Q: One arginine on the target, a bacterial DUF1653 domain-containing protein, has a tyrosine, an aspartate and another arginine from an antibody Fv gathered around it.

The target sequence is: MQAPAAGRYRHFKGGYYQVLTLALHTETGEQLVVYQSEQDGAVYARPVVMFMEWIEHQGRVVSRFSPVAE

The starting Fv is: VH: EVQLVESGGGLVQPGRSLRLSCTASGFQFKNKYMSWVRQAPGKGLEWVAEIKIKPDFYHTEYAESVKGRFTISRDDSKSIVYLQMNSLRTEDTALYYCTRTQHIVIKKLLSVNRLLDVWGKGTTVTVSS VL: DIQMTQSPSSVSASVGDRVTITCRASQSNRGPLNWYQQKPGKAPKLLIYAADNLESGVPSRFSGSGSGTDFTLTISSLQPEDFASYFCQQHSISYYTFGGGTKVEME

This is the structural model for those sequences.
Amino acid sequence: MQAPAAGRYRHFKGGYYQVLTLALHTETGEQLVVYQSEQDGAVYARPVVMFMEWIEHQGRVVSRFSPVAE
Amino acid sequence: EVQLVESGGGLVQPGRSLRLSCTASGFQFKNKYMSWVRQAPGKGLEWVAEIKIKPDFYHTEYAESVKGRFTISRDDSKSIVYLQMNSLRTEDTALYYCTRTQHIVIKKLLSVNRLLDVWGKGTTVTVSS
Amino acid sequence: DIQMTQSPSSVSASVGDRVTITCRASQSNRGPLNWYQQKPGKAPKLLIYAADNLESGVPSRFSGSGSGTDFTLTISSLQPEDFASYFCQQHSISYYTFGGGTKVEME
């Protein structure tokens, strides 16, 4: 699985995030995506596998996060 | 101590509504997906609904049997998850458990194993004439 | 949606017996499954996750195995506290699916 590049992403529910960096969780060894909400500035970390996951929405299988082209 | 305590069950007539609550303590509630699972008398387990977290805009999923009738919601400031049950039917009679979702990344499969690692004691809903 | 076929639906056994419970998923693309124990009058409790990992505090007489669509839970030497119902579970993209359950009861 390719880790997400830094840049802007759209959540399937319509919100936008900036992927800032990747981090290694030193206790678990998990690779995390560090990303920031454009709505309120909150910063989150989530395993790469969960960030890249597919979700069922409105009867369709869609990506949780989709890159936003420049 | 991690704890989930359900309340709000009772006896109701078909077609009526009932709201269940589940109070969580002992963990970072706002960071965990939460679910309701039910068990009809003498029967197996049936997942009912799940609610995700703020960075997922609290996205919800429902079992087909309850879709359109039940609504799951949460209040992160109070550490409470709710189940609003409308248009109740006799087949909704069950013990309703509040559950916490745990995620385990399986790197070899590039997938996420989702499991229900904490369960409350349940609250009983009886739908009868 | 994933359908879970669990067998047997019940088993009568004695203390010391080896008990094997099987669970078959209708699709193989979701990976390993989880097992829960439910004692009479109690809430279910996670027993095994991701096919073969024991949850903290679970005795070593419990083991899980399997991959793809076929999974097993084994109790190597049944103890009095092991008389209970057992459920397998998987998560699809949007749904949790439980097997129908296996009741392990005293002969």
């Amino acid at each position: 699985m390719q880790a997400p590049a830094a840049g802007r992403y759209r959540h399937f529910k319509g919100g936008y995030y900036q992927v800032l960096t990747l981090a290694l969780h030193t206790e678990t060894g998990e690779q995390l995506v560090v990303y920031q909400s454009e709505q309120d500035g909150a910063v989150y970390a989530r395993p790469v596998v969960m960030f890249m996951e597919w979700i069922e929405h409105q009867g369709r299988v869609v990506s949780r996060f989709s890159p936003v082209a420049e | 101590e991690v704890q989930l305590v359900e309340s709000g069950g009772g006896l109701v007539q078909p077609g009526r509504s009932l709201r269940l609550s589940c109070t969580a303590s002992g963990f970072q509630f706002k960071n965990k997906y939460m679910s309701w699972v039910r068990q009809a008398p003498g029967k197996g387990l049936e997942w009912v609904a799940e609610i995700k977290i703020k960075p997922d805009f609290y996205h919800t999923e429902y079992a087909e049997s309850v879709k359109g009738r039940f609504t799951i919601s949460r209040d992160d400031s109070k550490s409470i998850v709710y189940l609003q049950m409308n248009s109740l039917r006799t087949e909704d009679t069950a013990l309703y458990y509040c559950t916490r979702t745990q995620h385990i990344v399986i790197k070899k499969l590039l997938s996420v194993n989702r499991l229900l690692d904490v369960w409350g004691k349940g609250t009983t809903v009886t739908v009868s004439s | 949606d994933i359908q879970m076929t669990q067998s047997p639906s019940s088993v009568s056994a004695s203390v010391g017996d080896r008990v094997t419970i099987t669970c078959r998923a209708s699709q193989s693309n979701r990976g390993p499954l989880n097992w829960y124990q439910q004692k009479p009058g109690k809430a279910p409790k996670l027993l095994i996750y991701a096919a073969d990992n024991l949850e903290s505090g679970v005795p070593s007489r419990f083991s899980g195995s399997g991959s793809g669509t076929d999974f097993t839970l084994t109790i190597s030497s049944l103890q009095p506290e092991d008389f209970a119902s057992y459920f397998c579970q998987q998560h699809s993209i949007s749904y949790y699916t439980f097997g129908g359950g296996t009741k392990v009861e005293m002969e």

How do the two fit together?

A: That arginine is R64, met by heavy Y33, heavy D56 and heavy R114. Antibody residues are marked heavy or light, unmarked ones are the target's, and numbering is sequential along each chain. CDR-H2 covers H11 to Y17 and reaches D40, Y44 and R46. CDR-H3 lies over P47, V49 and M50, and CDR-L3 sits by E56. Every structure and outcome here is a model's prediction, untested by experiment.

Q: What happens with heavy P55V and heavy F57Y, in CDR-H2?

A: They are expected to hurt badly. Valine still leans on Y44, but the backbone hydrogen bond at that position moves from Y17 to H11. The tyrosine bonds to Y17 and heavy Y33 to R46, while heavy K54 loses its salt bridge to D40. The loop may be shifting, though neither mutation is isolated.

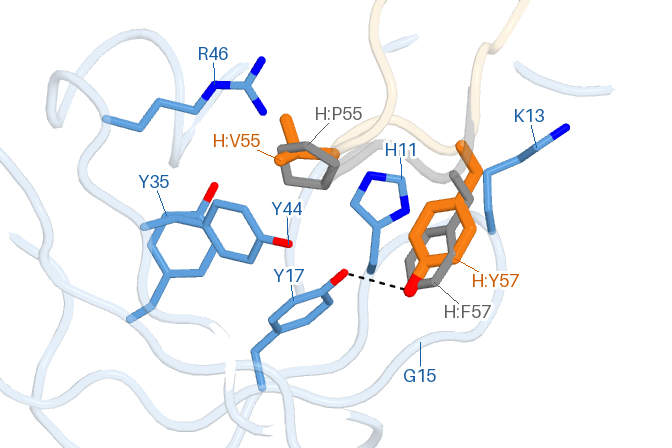
Heavy P55V and heavy F57Y near H11, Y17 and Y44, with old side chains gray, new ones orange and target residues blue. These views use one predicted model apiece and draw its polar contacts as dashes; the text goes by what most predictions agree on, which may be fewer bonds.

Q: And heavy K32R with heavy F57E?

A: The pair is predicted to be harmless but no gain, so the start remains the current lead. Heavy position 32, in CDR-H1, makes no lasting contact either way. Glutamate trades some aromatic packing for hydrogen bonds to Y17 and the G15 backbone. Heavy P55 loses its bond to Y17 and heavy D56 its bond to H11, perhaps cancelling the benefit.

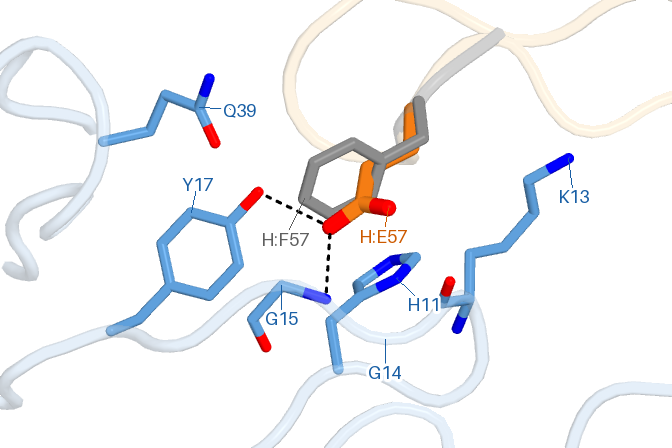
Heavy F57E beside H11, K13, G15 and Y17.

Q: What about heavy I53E with heavy P55N?

A: By the score, it is about even. Glutamate forms a salt bridge with R46, which isoleucine only grazes, and asparagine stays against Y44 while its backbone bonds to H11. Heavy K107 reaches E30, but the D40 bridge breaks and heavy F57 slips off G15 and Y17.

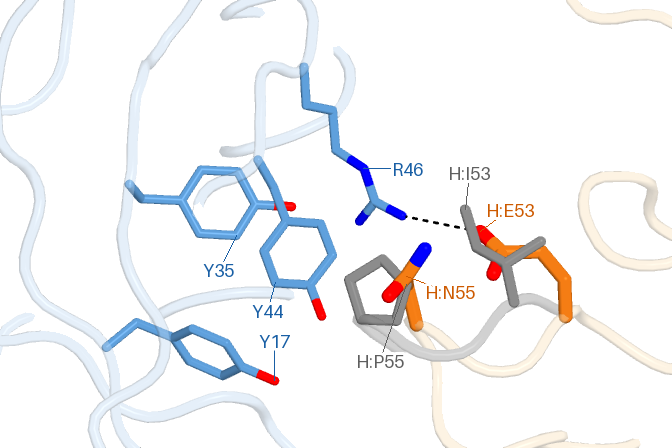
Heavy I53E and heavy P55N with Y17, Y44 and R46.

Q: How does heavy L110Y fare, in CDR-H3?

A: It is expected neither to help nor to hurt. Tyrosine rests on M1 as leucine does and adds a hydrogen bond to its backbone. Chain ends are often mobile, which may limit that bond's worth.

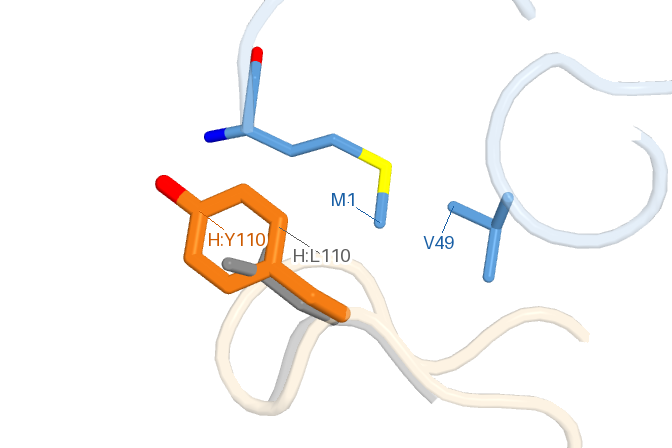
Heavy L110Y near M1 and V49.

Q: And heavy L110D with light I93L?

A: This variant is superior by the score and becomes the current lead. Aspartate keeps the M1 contact and bonds to its backbone. In CDR-L3, leucine retains V61 and exchanges I55 and E56 for W54, whose ring plausibly suits a hydrophobic partner. Light S94 moves its hydrogen bond to the E56 backbone, and light Y95 settles against E56. Either mutation could be responsible.

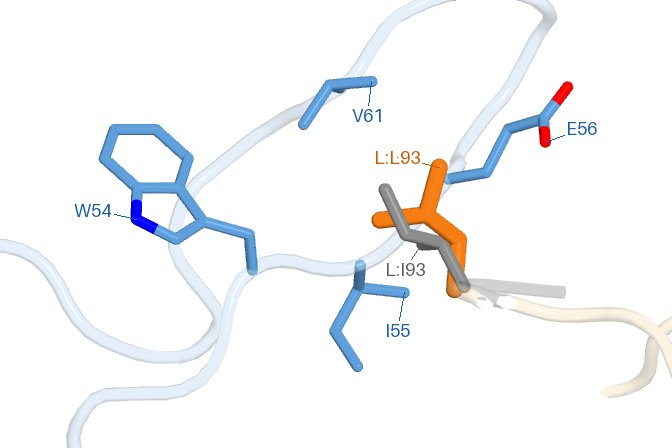
Light I93L among W54, I55, E56 and V61.

Q: What do heavy I53V and heavy H59R do?

A: They are predicted to be very harmful. Valine, like isoleucine, hardly reaches R46. Histidine lies against F12 and K13, whereas arginine keeps only F12 and brings positive charge near R64, so repulsion is a likely cause. Heavy D56 also loses its H11 bond, and light S94 and light Y95 lose their new E56 contacts.

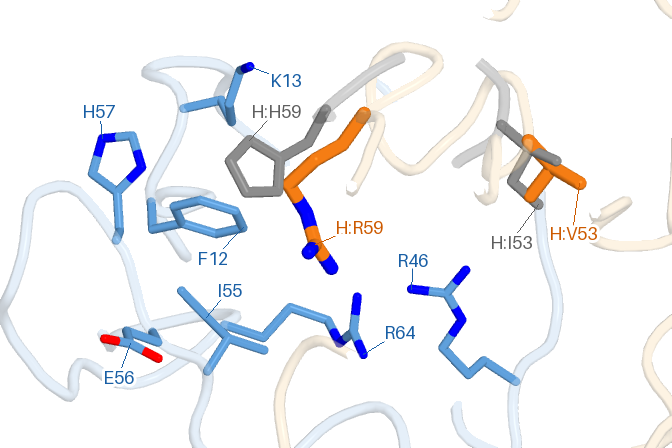
Heavy H59R and heavy I53V with F12, K13, R46 and R64.

Q: How about heavy F57E with heavy V112P?

A: That variant is inferior by the score. Glutamate again bonds to G15 and Y17, but here leaves H11. Proline keeps valine's contacts with V49 and M50 and adds E53, while the bonds from heavy P55 to Y17 and heavy D110 to M1 disappear. Proline's rigid backbone may strain CDR-H3.

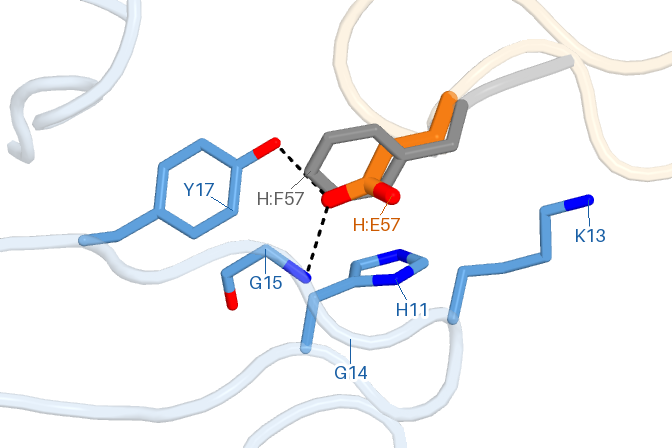
Heavy F57E with K13, G15 and Y17.

Q: And heavy F57E with heavy H103Q?

A: Together they are expected to help, and both join the current lead. Glutamate touches H11 and K13 and bonds to G15 and Y17, a reasonable fit for this polar patch. In CDR-H3, glutamine meets M50 more lightly than histidine does. Light L93 gains E56, yet heavy Y33, heavy P55 and heavy D56 lose hydrogen bonds. The contacts do not clearly explain the gain.

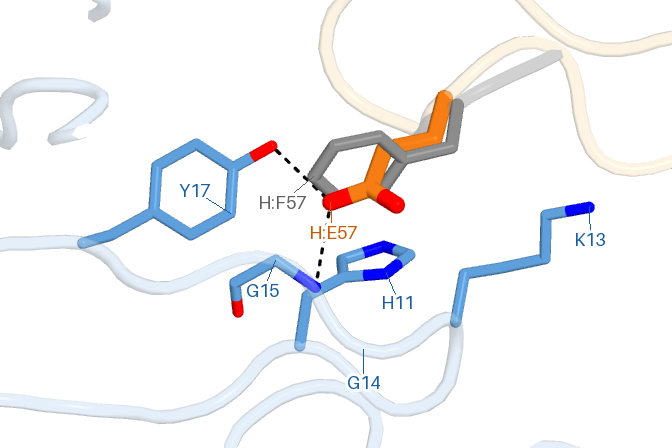
Heavy F57E alongside H11, K13, G15 and Y17.

Q: What comes of heavy V105Y with heavy D110W?

A: The result is far inferior by the score. Valine fits against P47 and V49, while tyrosine gives up P47 for E30. Tryptophan keeps M1 and adds V49. Two large rings may crowd CDR-H3 around V49.

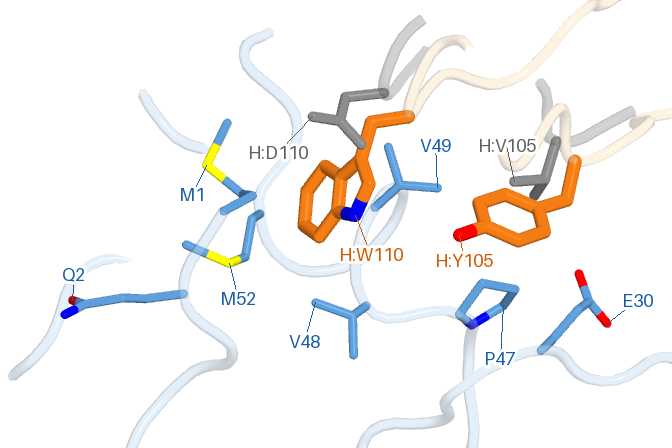
Heavy V105Y and heavy D110W near M1, E30, P47 and V49.

Q: And heavy R114Y alone?

A: It is predicted to be neutral and is not kept. This CDR-H3 arginine pairs with E53 but sits near the positive R64. Tyrosine hydrogen-bonds to both, so lost attraction and relieved repulsion may balance. Heavy Y33 regains R64 and heavy V112 regains V49, while light S94 loses its E56 bond.

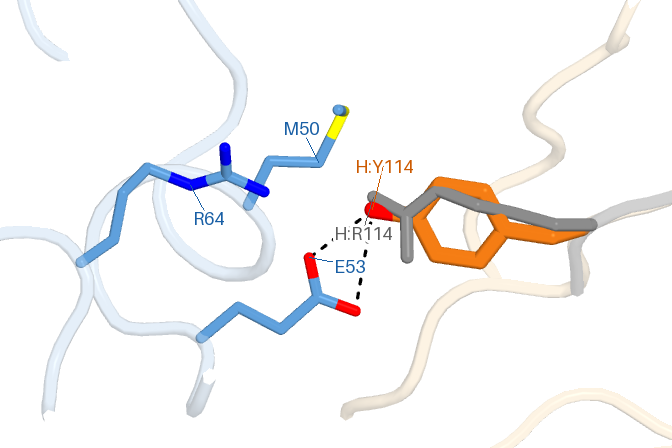
Heavy R114Y with M50, E53 and R64.

Q: What about heavy H59Y with heavy D110L?

A: The score hardly moves, and the current lead stands. Tyrosine keeps histidine's contacts with F12 and K13 but not with the target's H57. Leucine lies against M1 as aspartate does, and heavy V105 picks up M50. Both positions appear to have some latitude.

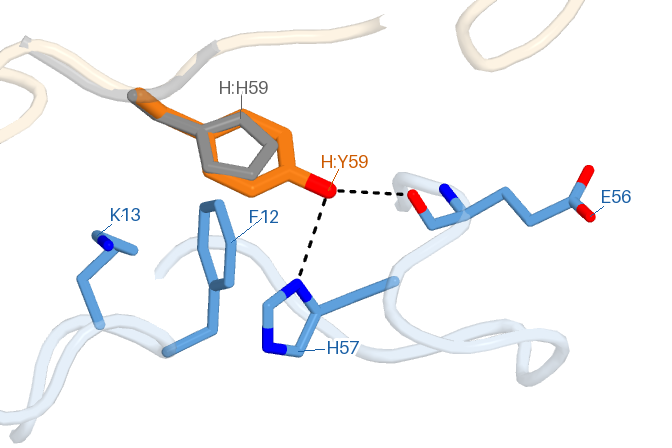
Heavy H59Y beside the target's F12, K13 and H57.

Q: How does heavy P55Y do?

A: It is expected to hurt severely. Tyrosine touches Y44 as proline does, but heavy K54 loses D40 and heavy E57 loses its bond to Y17. Since this mutation stands alone, it suggests that proline's compact ring helps position its neighbours.

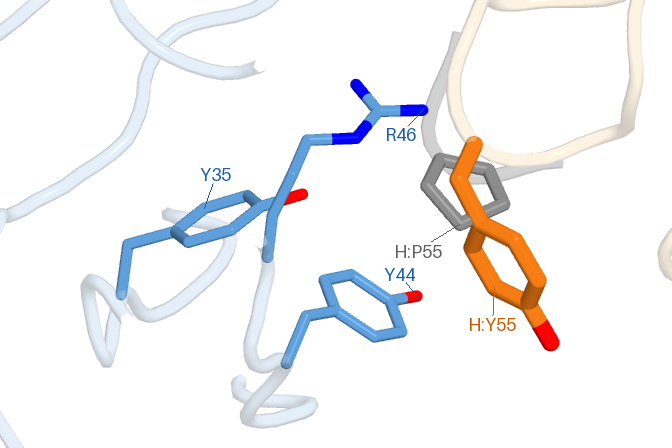
Heavy P55Y near Y35, Y44 and R46.

Q: And heavy P55K with heavy R114K?

A: This pair is predicted to be strongly harmful. In the current lead, proline meets Y44 and arginine pairs with E53, but the variant cannot be placed reliably, so its contacts are unknown. A lysine near R46 might be repelled, though that is only a guess.

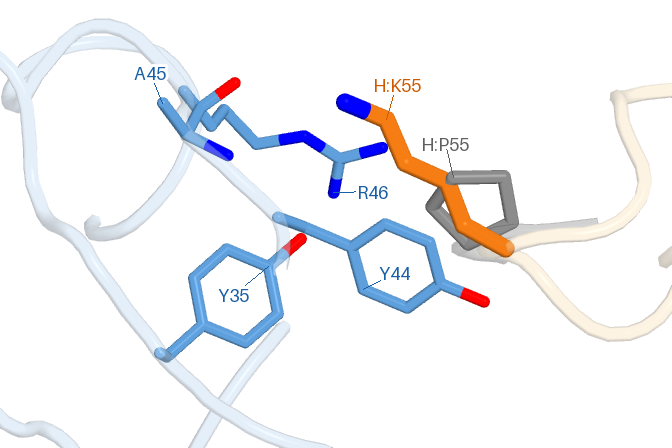
Heavy P55K laid onto the earlier design's pose, near Y44 and R46.

Q: What does heavy K54M do?

A: It is inferior by the score. Lysine's salt bridge to D40 gives way to a faint brush with Y44, and heavy H59 loses touch with the target's H57. Methionine has similar length but no charge, so the charge probably matters.

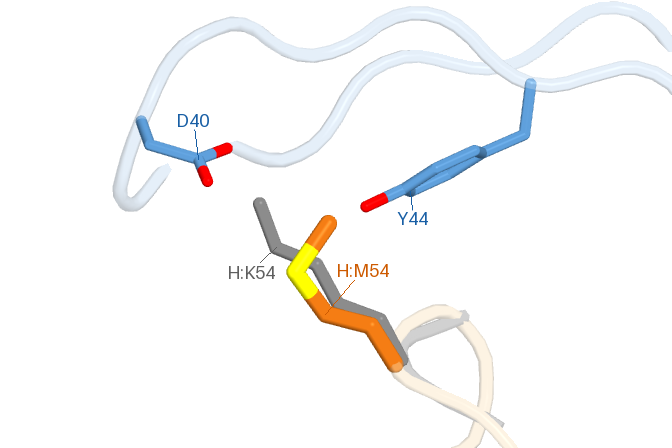
Heavy K54M with D40 and Y44.

Q: And heavy I53S?

A: This mutation is predicted to be helpful and enters the current lead. Neither side chain holds a stable contact, so the effect seems indirect. Heavy Y33 regains its bond to R64, heavy D56 regains H11, and heavy H59 now hydrogen-bonds to the target's H57 instead of resting on it. A smaller, polar residue may let CDR-H2 settle better.

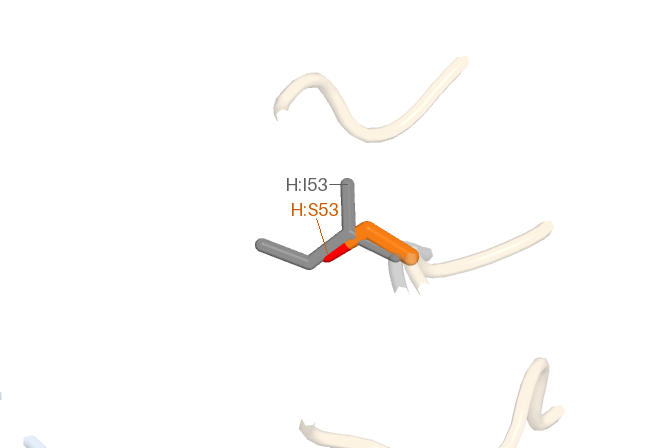
Heavy I53S, with no target residue close enough to draw.

Q: What happens with heavy K107H and light L93V?

A: They are expected to hurt a great deal. Lysine, in CDR-H3, lies against E30, and leucine spans W54, E56 and V61. Shorter side chains might miss those partners, but the variant's placement is too uncertain to tell.

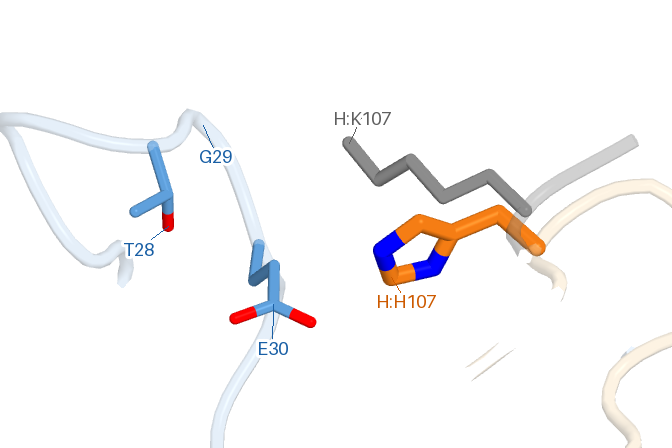
Heavy K107H laid onto the earlier design's pose, by T28, G29 and E30.

Q: How about heavy Y33E with heavy P55H?

A: The combination is predicted to be harmful. Tyrosine's bond to R64 goes, and glutamate finds no lasting partner despite its complementary charge. Histidine keeps Y44 and bonds to R46 through its backbone, while heavy H59 reverts to simple contact with the target's H57. The blame cannot be divided.

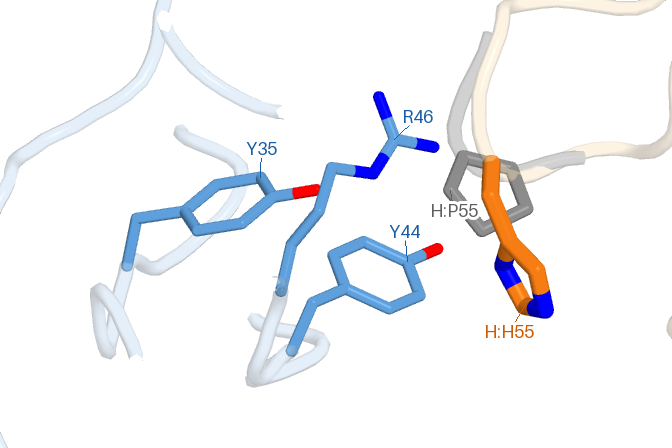
Heavy P55H beside Y35, Y44 and R46.

Q: And heavy V105Y with light L93N?

A: By the score, this variant is inferior. Tyrosine again swaps P47 for E30, and asparagine leaves W54 and scarcely reaches E56 or V61. Heavy D110 comes off M1, and heavy H59 and light S94 lose hydrogen bonds. Poorer hydrophobic fit in both loops is a plausible cause.

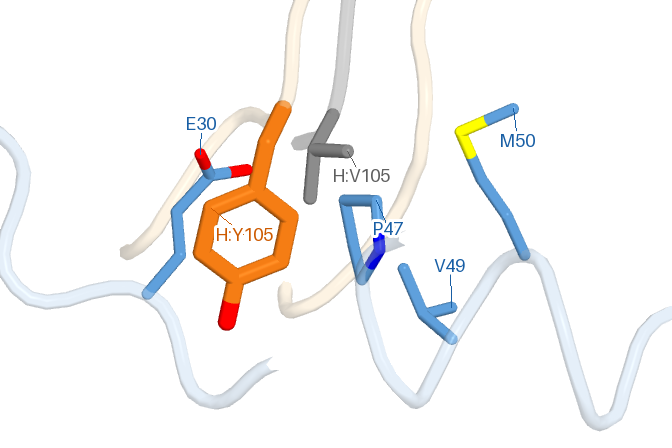
Heavy V105Y with E30, P47, V49 and M50.

Q: Which design comes out best overall?

A: It carries heavy I53S, heavy F57E, heavy H103Q, heavy L110D and light I93L. It is far superior to the start by the score, and its interface is predicted with confidence.

Its sequence is: VH: EVQLVESGGGLVQPGRSLRLSCTASGFQFKNKYMSWVRQAPGKGLEWVAEIKSKPDEYHTEYAESVKGRFTISRDDSKSIVYLQMNSLRTEDTALYYCTRTQQIVIKKLDSVNRLLDVWGKGTTVTVSS VL: DIQMTQSPSSVSASVGDRVTITCRASQSNRGPLNWYQQKPGKAPKLLIYAADNLESGVPSRFSGSGSGTDFTLTISSLQPEDFASYFCQQHSLSYYTFGGGTKVEME

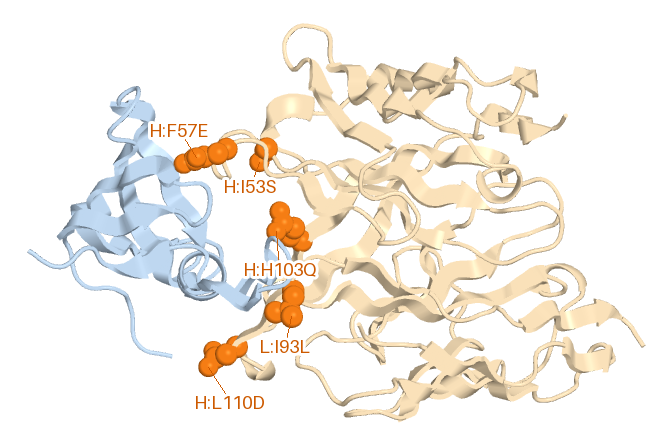
The final complex, with the target pale blue, the binder pale orange and side chains that differ from the start as orange spheres.

Q: So what does this target want from a binder?

A: The predictions favor a polar, well-positioned CDR-H2. That means a positive heavy K54 for D40, an acidic heavy D56 for R46 and R64, proline at heavy 55 and a small serine at heavy 53, with heavy Y33 also bonding to R64. Heavy 57 accepts phenylalanine or glutamate, and heavy 59 histidine or tyrosine.

Elsewhere they favor modest hydrophobic side chains, with heavy V105 on P47 and V49 and light L93 on W54 and V61. Heavy 110 is fairly tolerant, and heavy 114 can meet E53 with arginine or tyrosine.

They argue most directly against tyrosine at heavy 55 and losing the charge at heavy 54. On the weaker evidence of paired mutations, they also disfavor arginine at heavy 59, tyrosine at heavy 105, proline at heavy 112, and a shorter or polar residue at light 93.